# Fitting a helical minibinder to an Acidobacteriaceae cyclase/dehydrase

The starting design was a minibinder of 79 residues, with two helices joined by a loop, modelled against a cyclase/dehydrase from Acidobacteriaceae. All structures and binding effects described here were inferred by computation, not observed.

Target sequence: MAPVHETILQDSILIRSPIDRVFALSTNVELVHQTLGFKPFPASGRVSFGSRVHWKGWLFGLPQSHHTLITAFDPPHFFQDSQEAGRFAHFHHDHHFTETPEGTLLRDEVHFALPFGALGALVAKHLLEPHVQRLLRARFQLLKHVAEDPNEAWRKYT

Starting binder: MSEKIEILEKLIEKIAKKMDKAQDEIDKIRLEKLIKKDKDGDKFDDEEIKGFEIEYIQEYLKVYVDLFFELAEELKKLR

Folding the sequences together gives this model.
């Protein structure tokens, strides 16, 4: 068992929308992929337990291929996507949804490590950690924008 | 040897900071275009969100990527 440097990132956002709507939007591939800048295969639909998505795109000027699997699914409160195949030594992303008087509190937690020892640690610390943190915030901003839209933009994703 | 390692680590950190800033700008542009397109009622489409600004940033980012990994390989040889 080779030692790896583990990265854990967290962020949260309050979305003034019912929990079932926020959960449905969060699982909609057509909506959420756009903050990643990657193309999903399949390109549409909502994920559920055991769903697989192949993500292809570019990051830091390099081509990327990442396969995810929904490894836990407890609507409307929780789901987890995990790397099935890709560049990480391991990766999983937990999505927590809590009802509040003002709407839904969404809290994400991302765990990952890269292979290749010290080189992997450099890439994780200086490139992936800040990037993944920004992706979490962008994902939250898009979800909030759509869920709270007075013109009910969320209807086409639910 | 320790001094060479410190110099390389600092250079790698400087290059990584430039790469991070470039990627951050791409991410900001992408999000701004996504939100604007949604307000206008257009379909979301990843190819339509790309623009000359993003392509320009991607081109110089490739140069920094090459340099980053060249320096990382040199650091690996010293450790």
């Amino acid at each position: 068992m080779a030692p790896v440097h583990e990265t854990i990132l967290q962020d949260s956002i309050l979305i003034r929308s019912p929990i079932d709507r926020v959960f449905a939007l969060s699982t909609n591939v057509e909506l959420v992929h756009q903050t990643l800048g990657f193309k999903p295969f399949p390109a549409s639909g909502r994920v559920s337990f055991g769903s697989r998505v192949h993500w292809k795109g570019w990051l830091f000027g390099l081509p990327q291929s990442h396969h995810t699997l929904i490894t836990a699914f407890d609507p409307p409160h929780f789901f987890q996507d995990s790397q099935e195949a890709g560049r990480f030594a391991h990766f999983h992303h937990d999505h927590h949804f809590t009802e509040t008087p003002e709407g839904t509190l969404l809290r994400d937690e991302v765990h990952f490590a890269l292979p290749f020892g010290a080189l992997g640690a450099l890439v994780a610390k200086h490139l992936l950690e800040p990037h993944v943190q920004r992706l979490l915030r962008a994902r939250f901003q898009l979800l909030k924008h759509v869920a709270e839209d007075p013109n009910e933009a969320w209807r086409k994703y639910t | 040897m320790s001094e060479k390692i410190e110099i390389l680590e600092k250079l790698i950190e400087k290059i990584a900071k430039k790469m991070d800033k470039a990627q951050d700008e791409i991410d900001k542009i992408r999000l701004e275009k996504l939100i604007k397109k949604d307000k206008d009622g257009d379909k979301f489409d990843d190819e339509e969100i790309k623009g000359f600004e993003i392509e320009y940033i991607q081109e110089y980012l490739k140069v920094y990527v090459d340099l980053f990994f060249e320096l990382a390989e040199e650091l690996k040889k010293l450790r």

The binder's first helix made most of the contacts. Its Ala16 lay against target His126, Met19 and Gln23 met target Phe60, and Asp20 and Asp24 formed salt bridges with target Arg134. Farther along, binder Lys39 reached target His145. The second helix offered Leu61, Val65 and Phe68 to a hydrophobic surface formed by target Phe60, Leu62, Val123 and Leu127.

Each step edited the parent sequence, meaning the best design up to that point. Edited positions always belong to the binder.

## 1. Ala16Trp and Asp46Phe

This pair gave a predicted loss and was dropped. Ala16 had rested against target His126, while Asp46, in the loop, had only grazed target His33, Phe38 and Lys39. The variant could not be placed reliably, so the effects of the two bulky rings remained unknown.

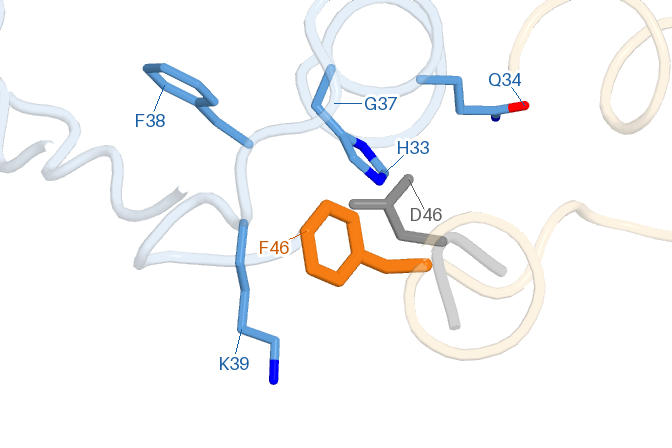
Asp46Phe near target His33, Phe38 and Lys39, with the old side chain gray, the new one orange and target residues blue. In every panel, a dashed line is a polar contact in that particular model; a bond that most other predictions lack is treated as absent in the text.

## 2. Leu61Arg and Ala72Tyr

Predicted affinity was far lower, and the parent sequence stayed. Leu61 had leaned on target Phe60, and Ala72 had just reached target Leu119. No dependable model of the complex emerged. A charge beside Phe60 or a large ring beside Leu119 may have fitted poorly.

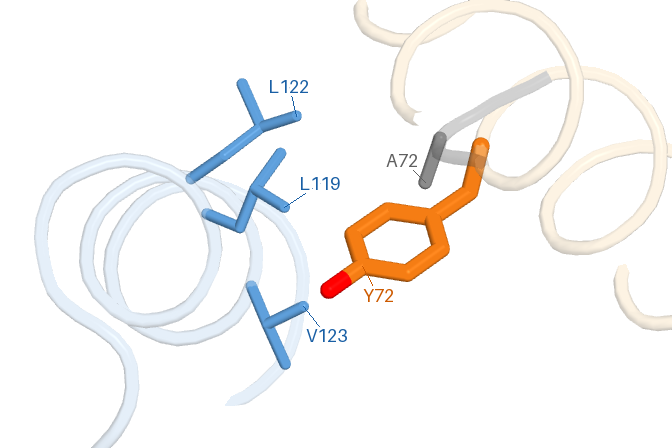
Ala72Tyr with target Leu119, Leu122 and Val123.

## 3. Asp20Glu and Gln23Leu

The variant underperformed badly in silico and was discarded. Asp20 had paired with target Arg134. Gln23 had lain among target Leu59, Phe60 and His131, hydrogen bonding to the Phe60 backbone. The new arrangement was uncertain, but a leucine side chain cannot make that bond, which may have contributed.

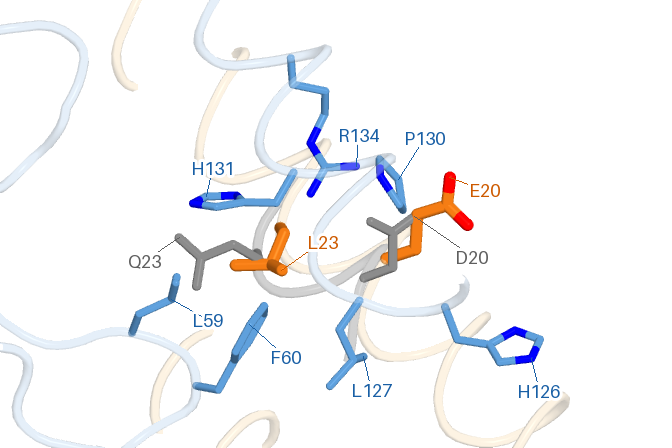
Gln23Leu and Asp20Glu among target Leu59, Phe60, His131 and Arg134.

## 4. Asp20Phe and Arg79Val

These edits brought a predicted loss and were not kept. Phe20 lay against target Pro130, His131 and Arg134, but gave up the salt bridge and backbone hydrogen bond to Arg134. Val79 lost the faint contact of Arg79 with target Ala118, and binder Val65 left target Phe60. The ring's packing may not have repaid these losses.

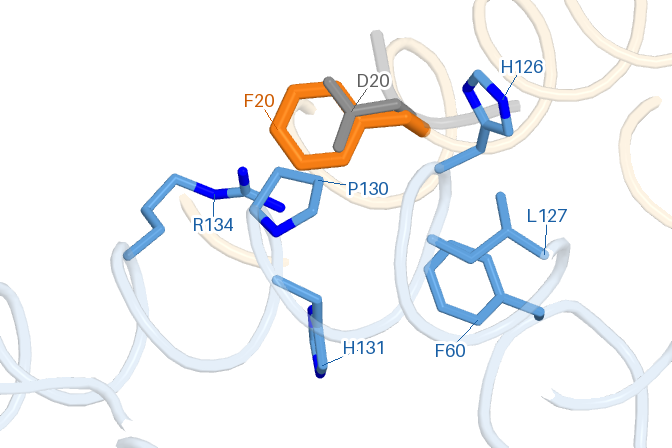
Asp20Phe beside target Pro130, His131 and Arg134.

## 5. Asp20Ser and Asp27Asn

The design was predicted to bind worse, so the parent sequence stood. Ser20 hydrogen bonded to the backbone of target His126 but no longer engaged Pro130 or Arg134. Asn27 only brushed target His131, where Asp27 had made a hydrogen bond, and binder Arg30 left target Gly37. Removing both acids probably cost more than the new bond returned.

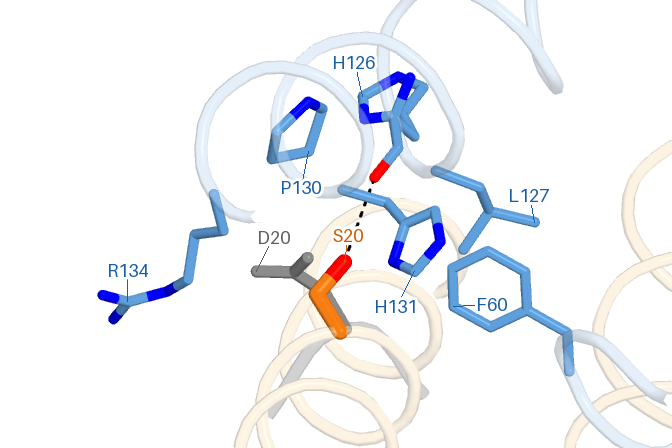
Asp20Ser near target His126, Pro130 and Arg134.

## 6. Asp20Glu and Arg30Ile

Predicted affinity fell, and both edits were set aside. Asp20 had been paired with target Arg134, and Arg30 had rested on target Gly37. As in step 3, a design carrying Glu20 had no trustworthy placement. Keeping the charge while lengthening the side chain may not suit this spot, though the edit was never tried alone.

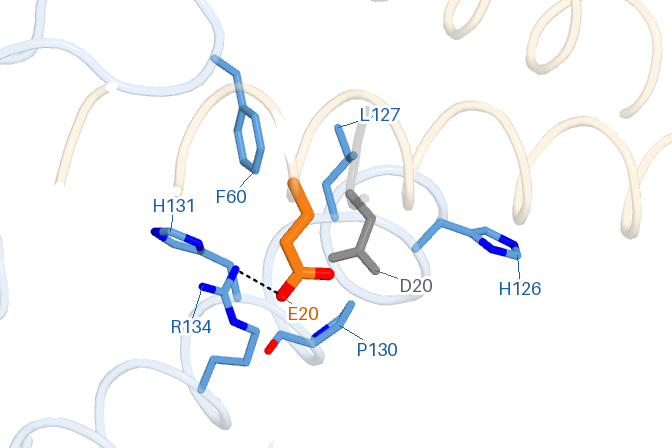
Asp20Glu facing target Leu127, Pro130 and Arg134.

## 7. Asp45Phe and Asp46Asn

Predicted affinity was essentially unchanged, and the parent sequence remained. Asp45 had lacked a stable partner, whereas Phe45 reached target Leu31, Val146 and Tyr157. Asn46 lost the marginal contacts of Asp46. The contacts do not explain why the added hydrophobic packing brought no benefit.

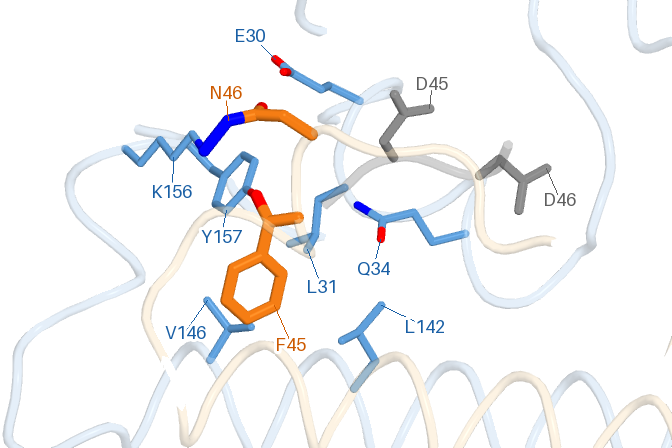
Asp45Phe and Asp46Asn near target Leu31, Val146 and Tyr157, with the old binder laid onto the new pose.

## 8. Ala16Thr and Leu61Tyr

A large predicted loss followed, and neither edit was retained. Ala16 had contacted target His126 and Leu61 target Phe60, but the variant's position was unresolved. Threonine favors helices less than alanine does, and tyrosine is bulkier than leucine, so either could have disturbed the fit.

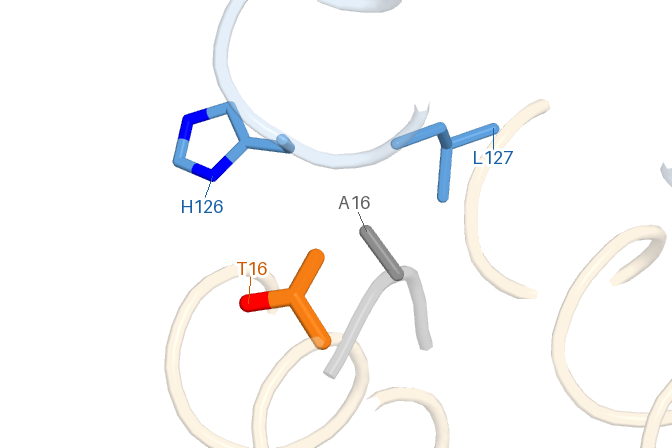
Ala16Thr beside target His126 and Leu127.

## 9. Asp45Thr and Leu61Tyr

This design was predicted to bind much worse and was dropped. It too could not be placed with confidence. Asp45 had held no lasting contact, and Tyr61 was shared with step 8, so suspicion fell on the larger side chain beside target Phe60.

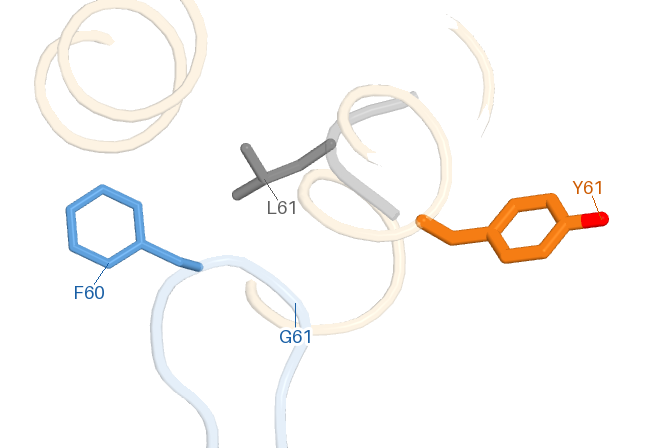
Leu61Tyr near target Phe60 and Gly61, with the variant laid onto the earlier design's pose.

## 10. Ala16Phe and Lys39Phe

The pair produced a predicted gain and became the parent sequence. Where Ala16 had reached only target His126, Phe16 also met Leu122, Val123 and Leu127. Phe39 kept the contact with target His145, added Leu142 and Val146, and made a backbone hydrogen bond with Lys156.

Each ring plausibly covered hydrophobic surface that the old residue had left open, though the credit cannot be divided. Size alone was no guide, since the Trp16 design had fared worse. Among other shifts, binder Phe68 moved from target Val123 to Leu119, and Asp20 lost its backbone hydrogen bond with target Arg134.

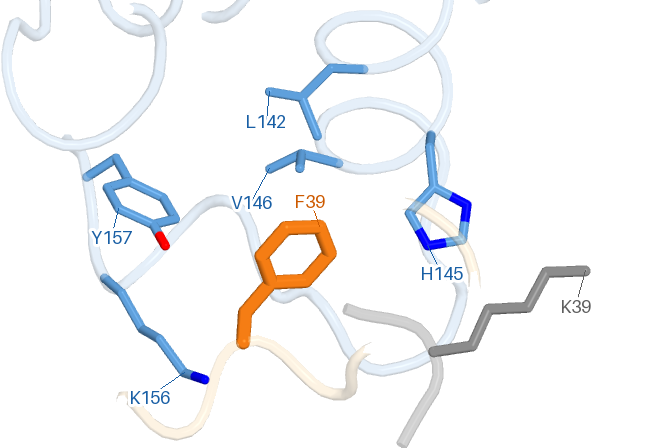
Lys39Phe with target Leu142, His145 and Val146, with the old binder laid onto the new pose.

## 11. Leu31Met and Lys37Ala

The result was a tie in silico, and the edits were not adopted. Binder Leu31 had lain against target Ala138 and Gln141, while Met31 only skimmed target Thr35. Position 37 had no regular partner before or after. The lost contacts apparently mattered little.

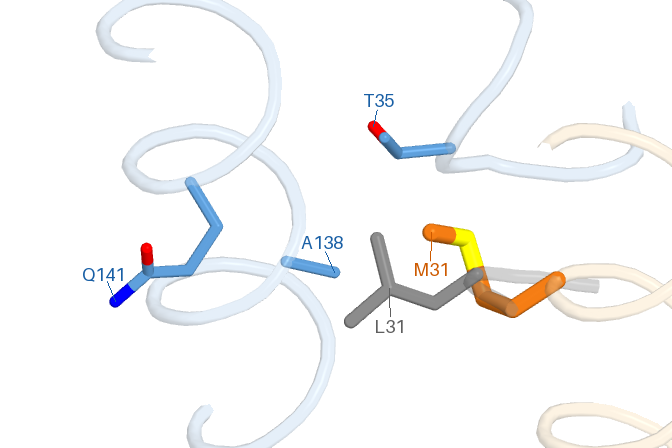
Leu31Met near target Thr35, Ala138 and Gln141.

## 12. Leu34Phe and Leu75Phe

Predicted affinity was higher, and both edits were carried forward. Leu34 had touched target Gln34 and Thr35, whereas Phe34 met target Leu31, Gln34 and Leu142. Leu75 had made no lasting contact, but Phe75 reached target Ala118, Leu119 and Leu122.

The larger rings seem to have reached nonpolar surface that leucine could not, although neither was tested alone. Binder Ala72 also settled against target Leu119. The gain came despite binder Asp27 losing its hydrogen bond to target His131 and its salt bridge to Arg134.

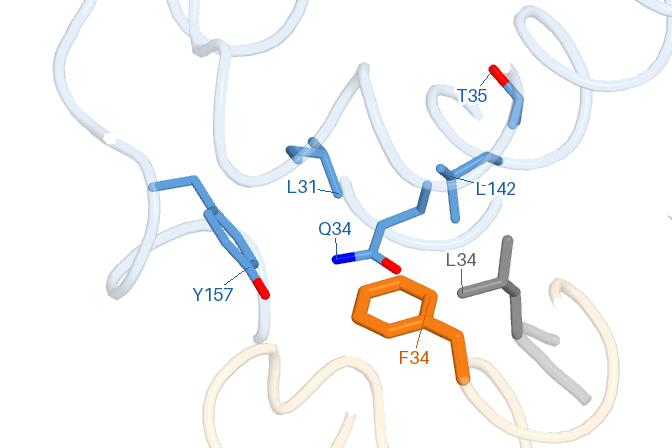
Leu34Phe among target Leu31, Gln34 and Leu142.

## 13. Phe44Val and Phe68Lys

The variant was predicted to bind far worse and was discarded. Position 44 was out of steady contact in both parent and variant. Phe68 had lain against target Leu119, while Lys68 found no partner. The second helix also rearranged: binder Leu61 lost target Phe60 and Gly61, which binder Tyr56 and Tyr60 took up. A charge facing hydrophobic surface was the likelier cause, though Val44 may have altered the loop.

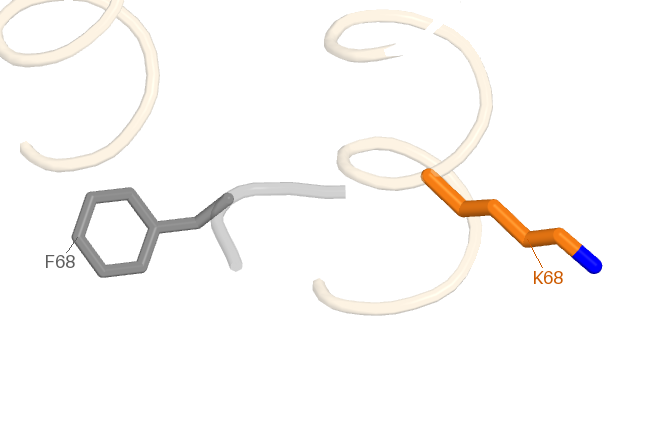
Phe68Lys, with the old binder laid onto the new pose and no target residue close enough to draw.

## 14. Glu13Asp and Asp24Arg

There was no clear predicted change, so the parent sequence stayed. The shorter Asp13 kept only a faint contact with target His126. Arg24 still lay against target Arg134 but replaced a salt bridge with neighboring positive charges. That this was tolerated suggests the salt bridge contributed little, perhaps because water screened it.

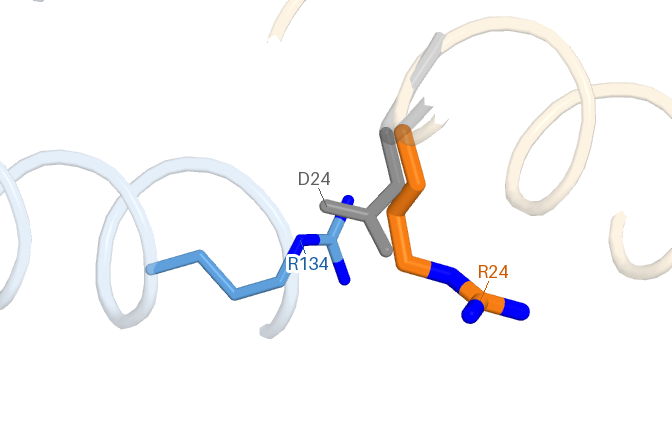
Asp24Arg beside target Arg134.

## 15. Phe39Asp and Leu61Ser

The variant roughly matched the parent sequence in silico and did not replace it. Asp39 traded packing against target Leu142, His145, Val146 and Ala153 for a hydrogen bond to His145. Binder Ile35 and Asp38 gained contacts with target His145 and Tyr157, respectively, perhaps compensating. Ser61 only grazed target Phe60 and Gly61. Set beside the arginine and tyrosine designs, this suggested that position 61 tolerated shrinking better than growing.

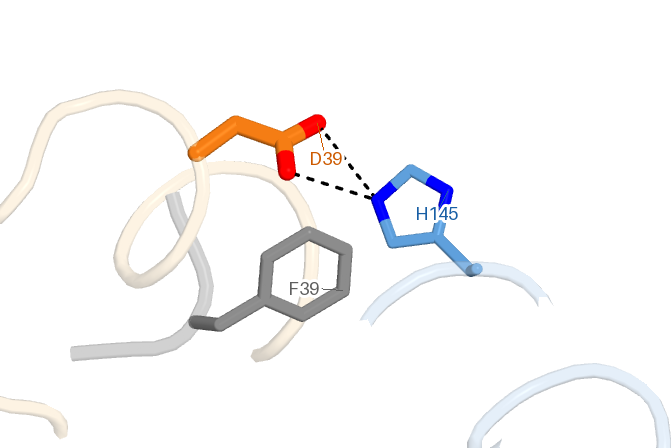
Phe39Asp next to target His145, with the old binder laid onto the new pose.

## 16. Asp20Gln and Arg30Ile

Predicted affinity held level, and the edits were not kept. Gln20 exchanged the salt bridge for a hydrogen bond with target Arg134, bonded to the backbone of Leu127 and touched Phe60. Ile30 met target Gly37 as Arg30 had. Position 20 thus appeared not to need a charge if other contacts made up for it.

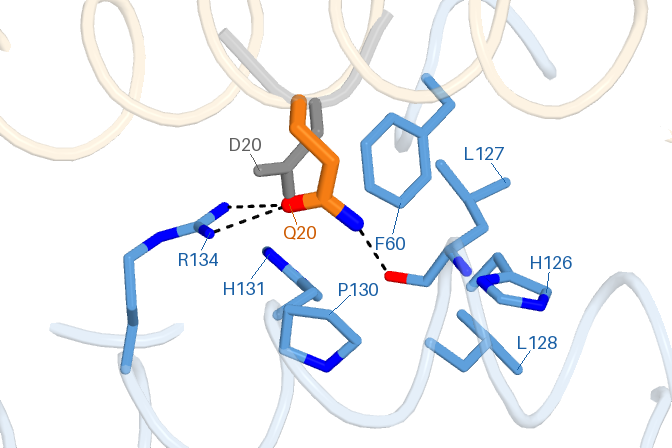
Asp20Gln among target Phe60, Leu127 and Arg134.

## 17. Asp45Gln and Phe69Asn

Neither a gain nor a loss was predicted, leaving the parent sequence in place. Position 45 stayed clear of the target, and Asn69 gave up the contact between Phe69 and target Leu62. That contact was presumably peripheral.

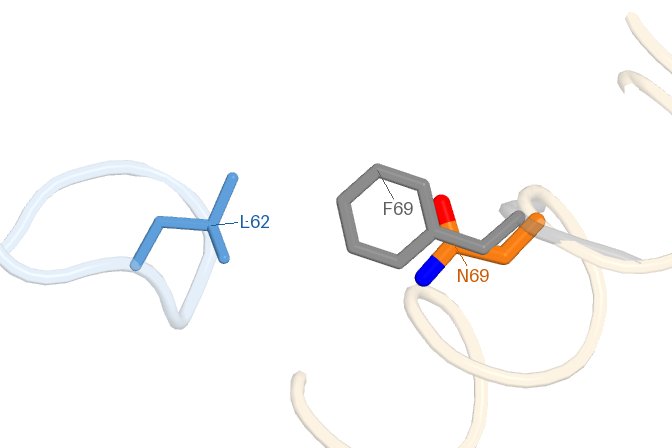
Phe69Asn near target Leu62.

## 18. Phe39Asp and Gln58Pro

This design was predicted to bind about as well as the parent sequence, which was retained. Asp39 again hydrogen bonded to target His145, with the same neighboring adjustments as in step 15. Pro58 lost the light contacts of Gln58 with target Trp58 and Gly61. Proline often disrupts helices, but no net cost appeared here. The repeated result suggested that Phe39 was replaceable in this background.

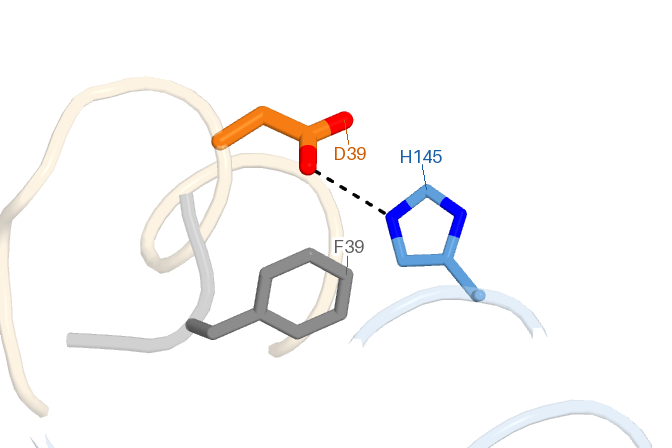
Phe39Asp beside target His145, with the old binder laid onto the new pose.

## 19. Asp20Leu and Asp38Leu

The variant outperformed the parent sequence in silico and replaced it. Leu20 gave up the salt bridge with target Arg134 and nestled among Phe60, Leu127, Pro130 and His131. Asp38 had lacked a steady partner, whereas Leu38 lay against target Tyr157.

Leucine may suit position 20 because it reached the hydrophobic Phe60 and Leu127, which Phe20 had not packed against in an earlier parent. Gln20 had reached both, but with a polar side chain. Leu38 could also account for some or all of the gain.

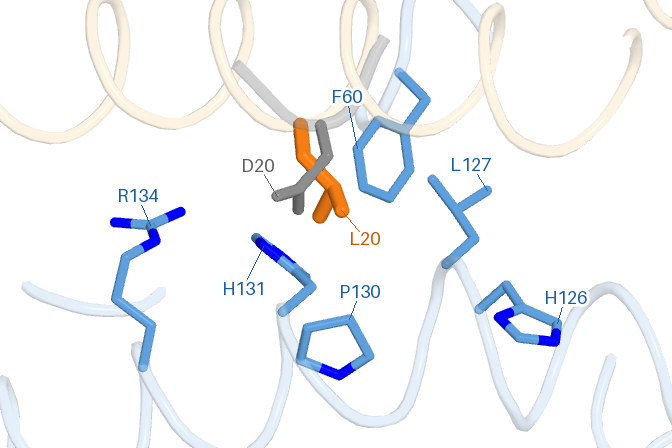
Asp20Leu among target Phe60, Leu127, Pro130 and His131.

## The resulting design

The best design overall came from step 19 and carried Ala16Phe, Asp20Leu, Leu34Phe, Asp38Leu, Lys39Phe and Leu75Phe. It was predicted to bind far better than the starting design, with a confidently modelled interface.

Final binder: MSEKIEILEKLIEKIFKKMLKAQDEIDKIRLEKFIKKLFDGDKFDDEEIKGFEIEYIQEYLKVYVDLFFELAEEFKKLR

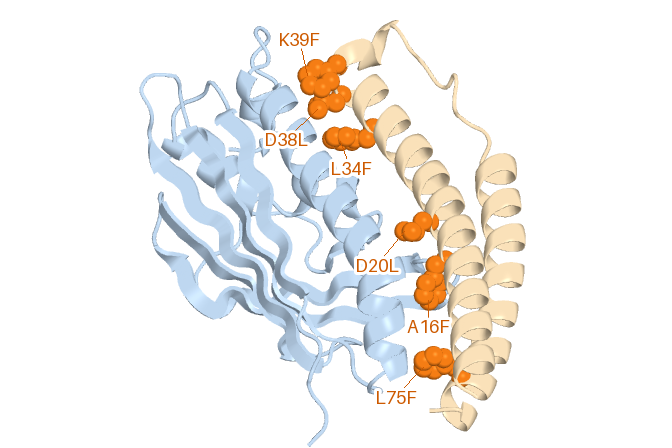
The whole final complex, with the target pale blue, the binder pale orange and the side chains that differ from the start as orange spheres.

## What this target wants from a binder

The predictions favor hydrophobic coverage of two regions. The first spans target Phe60 and the stretch from Ala118 to His131. It was served by phenylalanine at binder positions 16, 68 and 75, methionine at 19 and leucine at 20, with Gln23 hydrogen bonding to the target's Phe60 backbone. The second, around target Leu31, Leu142, His145, Val146 and Tyr157, took binder Phe34, Leu38 and Phe39, although aspartate at 39 performed comparably. The salt bridges to target Arg134 appeared dispensable, and edits at binder positions 31, 45 and 69 could be made with little predicted effect.

The predictions disfavored designs with arginine or tyrosine at binder position 61, lysine at 68, leucine at 23, tyrosine at 72, tryptophan or threonine at 16, and glutamate, serine or phenylalanine at 20. Because every edit came with a partner, these preferences are inferences. Together they favor nonpolar side chains sized to the surface they face, with the Gln23 hydrogen bond preserved.